The target is a 4Fe-4S ferredoxin-type domain-containing protein from Alphaproteobacteria.

Target sequence: MTSPPCPESVAADRSVSMADVDPNKTAPNYAMLQQAATAHGLDIYGGFHPTATQRRDMVEIPTSQTAPNPALQQPAGSGTGTDACTGAHSGAYPGMDTSGGTLILLGTGASYWAQFTASAEYLDTAPNPVDRWSSRVIGDLAYRLGATPYYPFTGPPYAPFVAWALASGRSFTSPSQMLVHDHYGMMISYRGALYFAYDIDLPTPPLAQAPCLSCADQPCLTTCPAEALENGGPYKLAACHDHLDTTAGTSCLSYGCRARCACPLSTGANRTPAQSAHHMRYFHIK

Starting minibinder sequence: MEEEVRRFLEDPRGRRFLRRFLRENFPDFDFDDDDYFEKVLKVVAKILLHLLERFAEERRRRGLEGDLERFIRHYRPAFVEQVLIYLYYKDFN

Structure prediction before any mutation:
Amino acid sequence: MTSPPCPESVAADRSVSMADVDPNKTAPNYAMLQQAATAHGLDIYGGFHPTATQRRDMVEIPTSQTAPNPALQQPAGSGTGTDACTGAHSGAYPGMDTSGGTLILLGTGASYWAQFTASAEYLDTAPNPVDRWSSRVIGDLAYRLGATPYYPFTGPPYAPFVAWALASGRSFTSPSQMLVHDHYGMMISYRGALYFAYDIDLPTPPLAQAPCLSCADQPCLTTCPAEALENGGPYKLAACHDHLDTTAGTSCLSYGCRARCACPLSTGANRTPAQSAHHMRYFHIK
Amino acid sequence: MEEEVRRFLEDPRGRRFLRRFLRENFPDFDFDDDDYFEKVLKVVAKILLHLLERFAEERRRRGLEGDLERFIRHYRPAFVEQVLIYLYYKDFN
């Protein structure tokens, strides 16, 4: 596998060799990315054009899963920032603007649970099934689309997915400090990202400002049965886990976080009890 | 480097420093809980190794070798940033 050059020298160079340009390949647009994501159990949670500082920081972020099986891992060198700025097919297209790049954020979509539970990663009962599934699916998408993949679970250095989510304009900070997405509410799960070394036109985000600014009841602050998120204070994580160990915590374990469910926007996620229980089980592993 | 980090995390002095440091920098998380603290220390080990590699030359030049407490205080912004990113992914995502 060839190592791409340093991103500033290659990304700024519009004169990518004609031998690197595939005349039969068209650059993906947002609609094609949306279709590809939804076909594979994902959804686009947003996108943005990274600043020069963000791109420099991304060079050092690993682009491969840190799986225990070395035969399934990319070489350690491919996890360094020096090799991470372009994918296998990430050459420039003639006439494309390469000055900014585009980062597309991916999370679980409507068909995620059906596809995940049918996957080898779920069925083989090995550790970290969601992270392994994410690595395979998003890694394959990145290869086919000519993108560089990033994941929230690989590192250090870890990719700053909260900062990226906020930069996309599709997720916002809630009074409980958890992110809230304009479609998925608080029932979000970011699984990875695709970086393209050129600008892709992005739709205007649906909301101009945080939906919480117009939320009168703020149910995320008052509905946790362990009072772990009360009044926007510190997240009392130990209180949450202690509650989950009791019979009173069965509702949270079976149906998901009560505070996240109470957000009016969370209905957009349409999570089944089985999906929510799976998430809570892995959250609550001691 | 790996052995140095391991000895620091096994040493009661190192562990007291890290618990206090984590409490001070992440008041939203309960590092008085021993099970949670132990879980976070596993990722702290990885972050420390990364930072030691990243700043190996500067560490030598500044005389920070053999003193991980001073190293962590000197590179506090980088250390805190990485720990925060991980904690948010693990506990809020």

All structures and binding outcomes described here were predicted by computer, and none was measured.

## Design 1: H50Y

The swap H50Y, in the binder's third helix, was predicted to improve binding, and this design became the current lead. Histidine and tyrosine both rested against the target's loop residues P156 and P157. With those partners unchanged, the larger ring may simply have covered the prolines better.

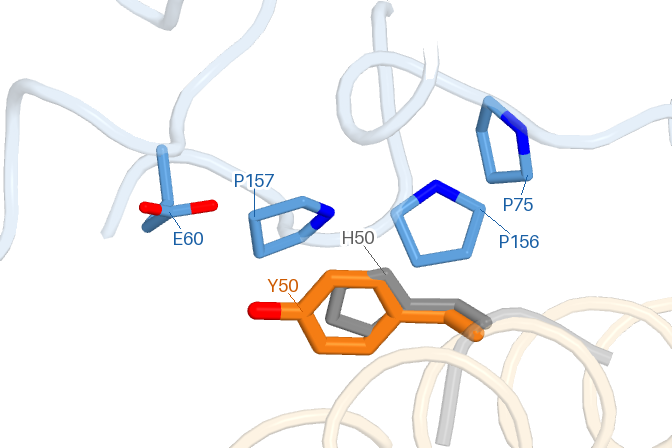
H50Y near target E60, P156 and P157, with the old side chain in gray, the new one in orange and target residues in blue. In every panel, a dashed line is a polar contact in that particular model; the text goes by what most predictions agree on, which may be fewer bonds.

## Design 2: K46E and E53R

Together, K46E and E53R in helix 3 left predicted binding about the same, so neither was kept. Binder position 46 touched target P156 with either charge, while R53 formed a new salt bridge with target E60. The binder also shifted, and its Y36 left target L237, so gains and losses may have cancelled.

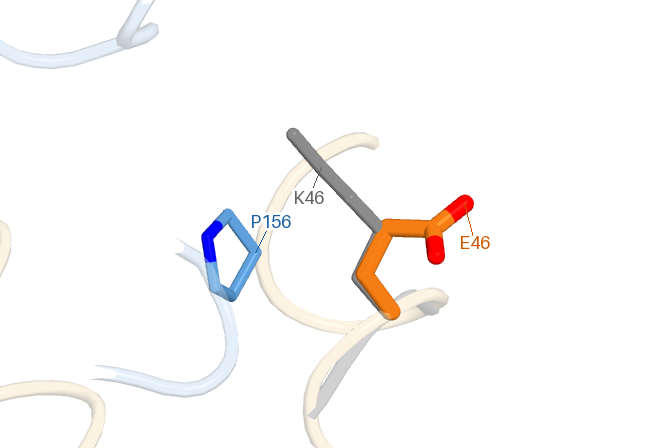
K46E beside target P156, with the old binder overlaid on the new pose.

## Design 3: K46R, I47P and I85L

Combining K46R, I47P and I85L was predicted to impair binding severely, and the current lead stayed. Binder I47 had leaned on target P156 and Y158, whereas proline made no lasting contact. R46 traded target P156 for a hydrogen bond to the backbone of G155, and L85 in helix 4 kept isoleucine's partners. Proline tends to disrupt helices, making I47P a likely cause, though it was not tested alone.

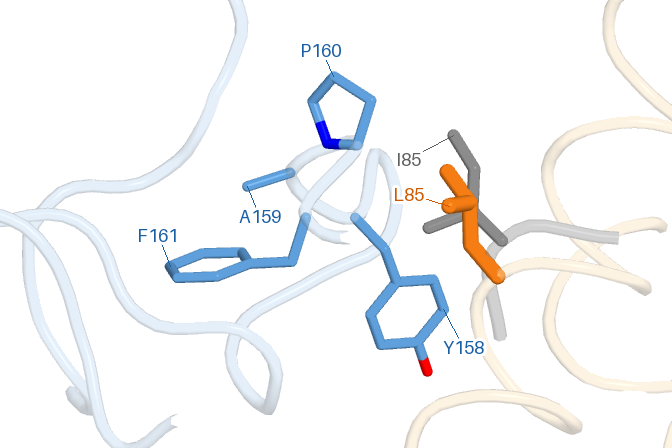
I85L beside target Y158, A159, P160 and F161.

## Design 4: E2L, I47F and R54Y

E2L, I47F and R54Y greatly impaired predicted binding and were dropped. In the current lead, E2 in helix 1 had no stable target partner, I47 met target P156 and Y158, and R54 grazed target E60. The variant could not be placed reliably on the target, so there were no new contacts to explain the loss.

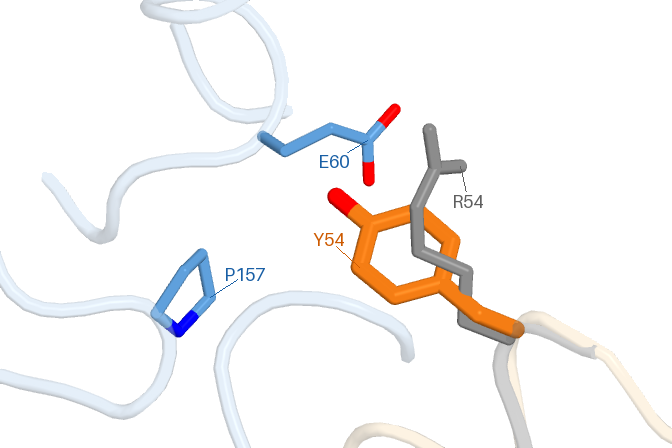
R54Y near target E60 and P157, with the variant overlaid on the earlier pose.

## Design 5: Q82W, Y88L and Y89W

In helix 4, Q82W, Y88L and Y89W were predicted to impair binding sharply, and none was retained. Binder Q82 had hydrogen-bonded to the backbone of target Y158, Y88 had touched target V162, and Y89 had hydrogen-bonded to target D131. No trustworthy pose emerged afterward. The bulky tryptophans may have fitted poorly, but no single swap could be blamed.

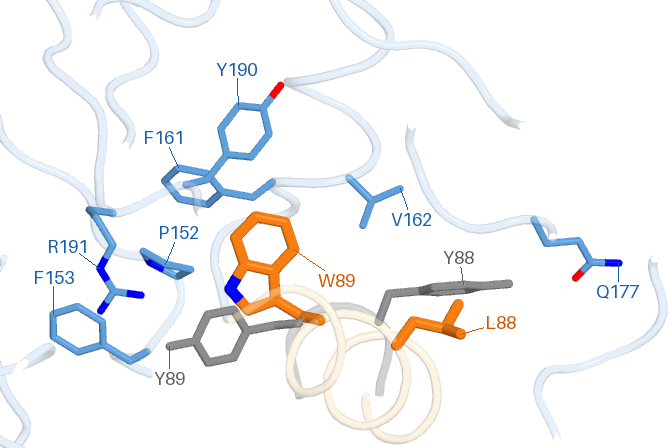
Y89W and Y88L near target P152, F153, V162 and R191.

## Design 6: Y36L

Y36L, early in helix 3, impaired predicted binding and was set aside. Leucine touched target L237 as tyrosine had, but the pose moved. Binder I47 lost target Y158, and binder F92 left target Y235 while gaining V162 and L179. The larger aromatic side chain may have helped to orient the binder.

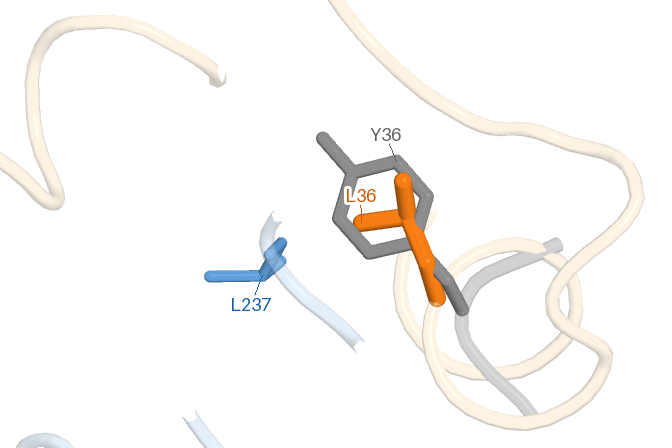
Y36L beside target L237.

## Design 7: D28Q

The loop swap D28Q was predicted to improve binding and joined H50Y in the current lead. Glutamine gave up aspartate's contact with target P234 but kept the backbone hydrogen bond to Y235. Elsewhere, binder Y88 settled against target M178 and L179 and hydrogen-bonded to the L179 backbone, suggesting that the benefit was partly indirect.

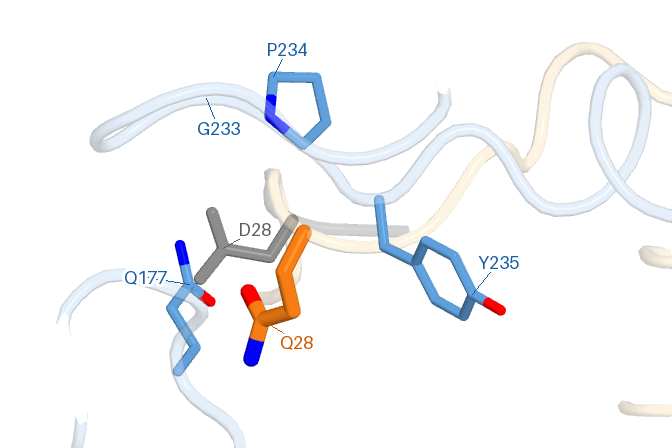
D28Q near target Q177, P234 and Y235.

## Design 8: Y36W and R54N

Predicted binding was heavily impaired by Y36W with R54N, so the current lead stood. Binder W36 preserved the contact with target L237, but the short, neutral N54 lost arginine's salt bridge to target E60. Binder Y88 also lost its hydrogen bond to target L179. This design alone could not separate the effects of the two swaps.

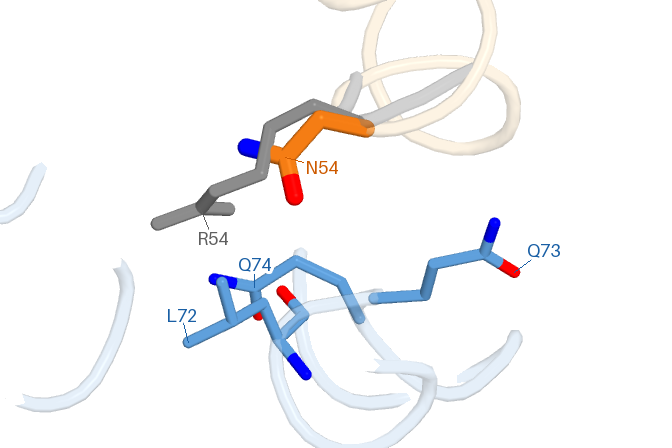
R54N with target L72, Q73 and Q74, the old binder overlaid on the new pose.

## Design 9: R54N

On its own, R54N was also predicted to impair binding severely and was discarded. The salt bridge to target E60 disappeared, as did a hydrogen bond from binder Y50 to the same glutamate. This swap was therefore enough for a large loss without Y36W, probably because asparagine lacked the reach and charge to engage that acidic target helix.

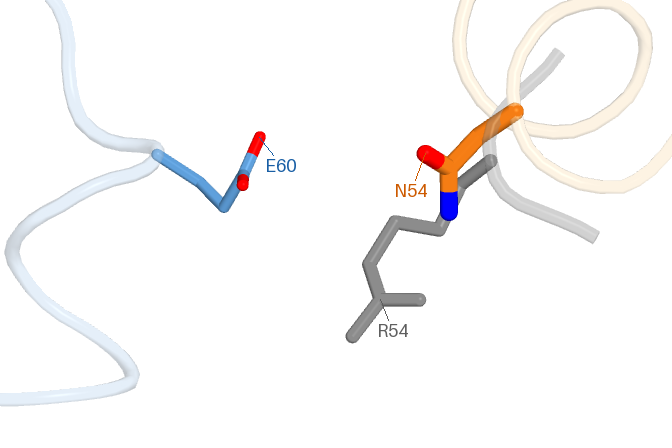
R54N beside target E60.

## Design 10: F21L and Q82E

Pairing F21L with Q82E strongly impaired modelled binding, and neither was carried forward. Binder position 21, in helix 2, had no regular target contact either way. E82 kept glutamine's hydrogen bond to the backbone of target Y158 but no longer nestled against that residue, and binder R54 lost its salt bridge. A negative charge beside the target loop may have been costly, or F21L may have disturbed the binder's fold.

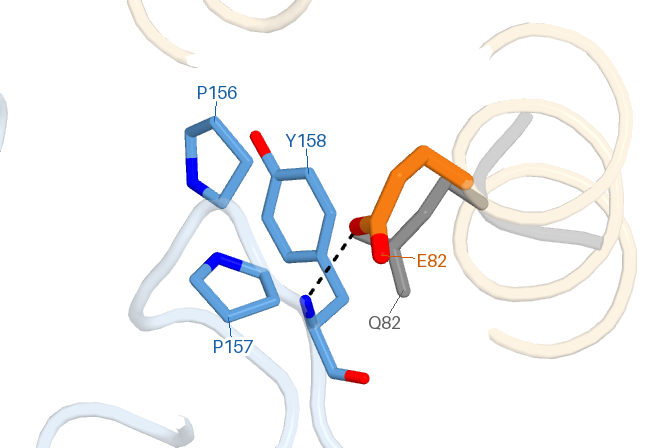
Q82E beside target P156, P157 and Y158.

## Design 11: Y88F

Y88F was predicted to impair binding, so tyrosine stayed. Binder Y88 had touched target V162, M178 and L179 and hydrogen-bonded to the L179 backbone, while phenylalanine retained only V162. The two side chains differ by just a hydroxyl, which probably anchored the ring against this target strand.

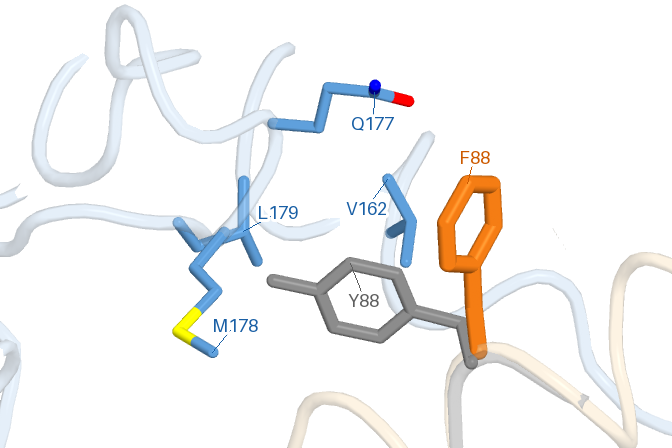
Y88F near target V162, M178 and L179.

## Design 12: G14S and Y89N

G14S with Y89N improved predicted binding, and both entered the current lead. Binder Y89 had hydrogen-bonded to target D131 and R191 and lain against P152 and F153. The smaller asparagine instead bonded to the target backbone at P152, A159 and F161, and binder F92 gained a backbone hydrogen bond with target L179. S14 made no consistent target contact, but replacing a flexible glycine might have steadied helix 2, so the credit could not be assigned.

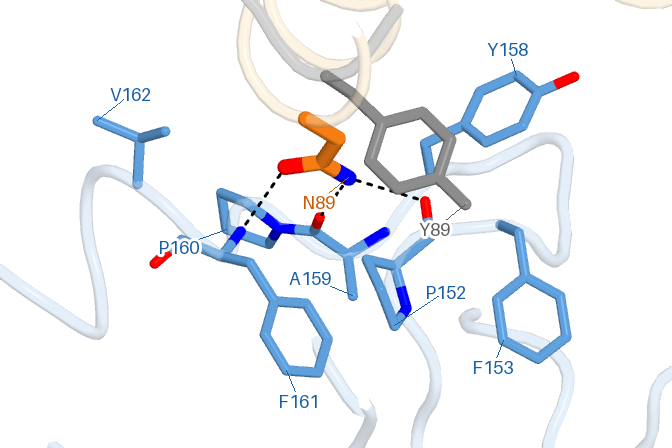
Y89N among target P152, F153, A159 and F161.

## Design 13: D34P and N89Y

D34P and the reversal N89Y were predicted to impair binding, leaving the current lead in place. Tyrosine recovered its bonds to target D131 and R191, but asparagine's backbone bonds were lost, along with the one between binder F92 and target L179. Binder position 34 did not engage the target before or after, although proline could have altered the start of helix 3.

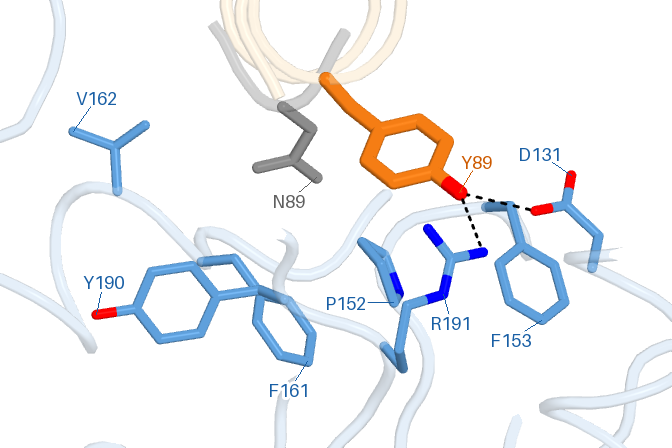
N89Y near target D131, P152, F153 and R191.

## Design 14: D67N and N89Y

Accompanied by the loop swap D67N, N89Y again impaired predicted binding, and the pair was dropped. Binder position 67 stayed clear of the interface, while tyrosine made the same exchange of hydrogen bonds as before. The repeat suggested that asparagine suited position 89 better in this background, though neither design isolated the reversal.

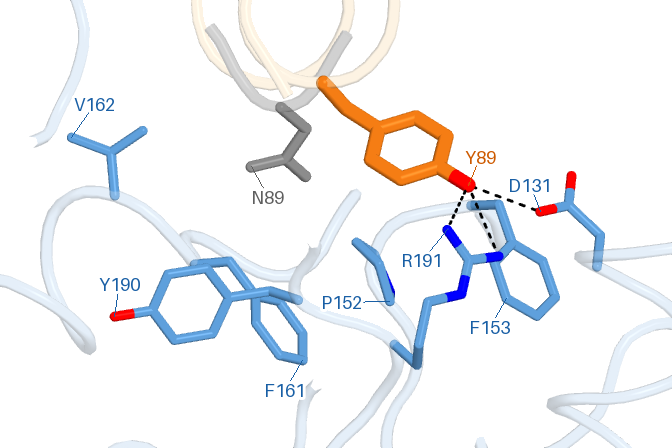
N89Y with target D131, F161, Y190 and R191.

## Design 15: N89F and F92L

N89F and F92L were predicted to impair binding greatly and were not kept. Binder F89 lay against target P152, F161, V162 and Y190 but made none of asparagine's hydrogen bonds. Binder L92 kept target Y235 while losing Q177, M178 and the backbone bond to L179, and the pose shifted. The missing polar group at 89, the missing ring at 92, or both could have been responsible.

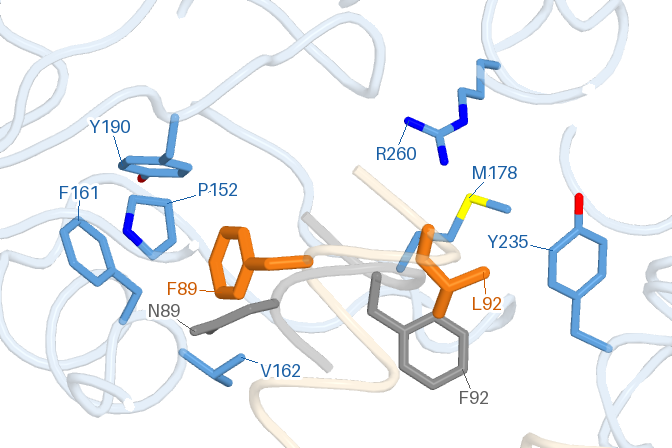
N89F and F92L near target P152, F161, M178 and Y235.

## Design 16: F26L, I85S and N89Y

The combination of F26L, I85S and N89Y was predicted to improve binding and became the current lead. Binder I85 had pressed against target Y158 and P160, whereas serine only brushed that stretch. Y89 bonded to target D131 and R191 and now also fitted closely against both. The binder shifted, with its R54 forming a salt bridge to target D57 and its D30 reaching target P234.

Shrinking position 85 may have allowed a pose more favorable to tyrosine. However, F26L, in a binder loop with no lasting target contact at that position, could also have contributed.

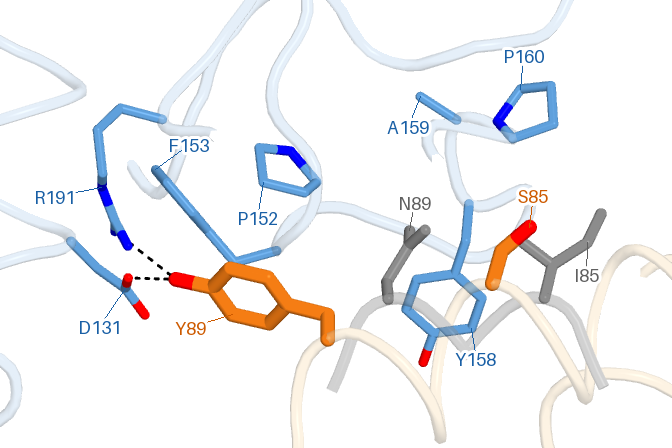
N89Y and I85S near target D131, Y158, P160 and R191.

## The resulting binder and the target's preferences

Design 16 was the best overall, with predicted binding far better than at the start. It carried G14S, F26L, D28Q, H50Y and I85S, and position 89 had returned to its original tyrosine.

Final sequence: MEEEVRRFLEDPRSRRFLRRFLRENLPQFDFDDDDYFEKVLKVVAKILLYLLERFAEERRRRGLEGDLERFIRHYRPAFVEQVLSYLYYKDFN

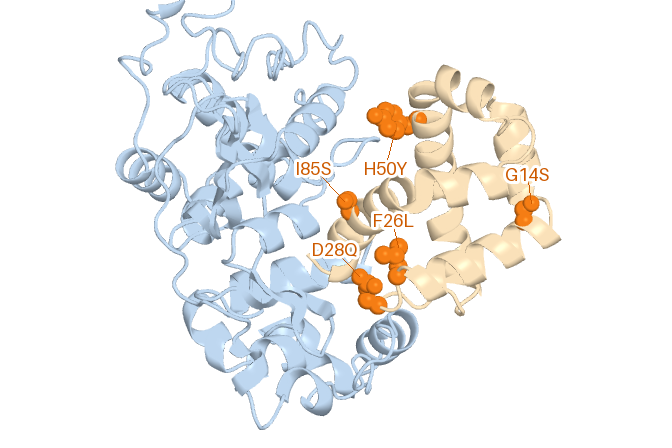
The whole final complex, with the target in pale blue, the binder in pale orange and side chains that differ from the start as orange spheres.

The predictions favored a binder whose helix 3 covered the target's P156, P157 and Y158 with nonpolar V43 and I47 and an aromatic Y50. That helix also did best with tyrosine at 36, against target L237, and a long, positive arginine at 54, facing target D57 or E60. In the loop before it, glutamine was preferred to aspartate at 28.

On binder helix 4, the favored designs kept a neutral Q82 at the backbone of target Y158, the Y88 hydroxyl by target L179, and an aromatic F92 against target M178 and Y235. Position 89 appeared to need a side chain able to hydrogen-bond: asparagine in one background, and tyrosine alongside L26 and S85.

The predictions argued most directly against R54N, Y88F and Y36L, each tested alone. Proline or phenylalanine at 47, glutamate or tryptophan at 82, phenylalanine or tryptophan at 89 and leucine at 92 also looked worth avoiding, although each was seen only in combination with other swaps.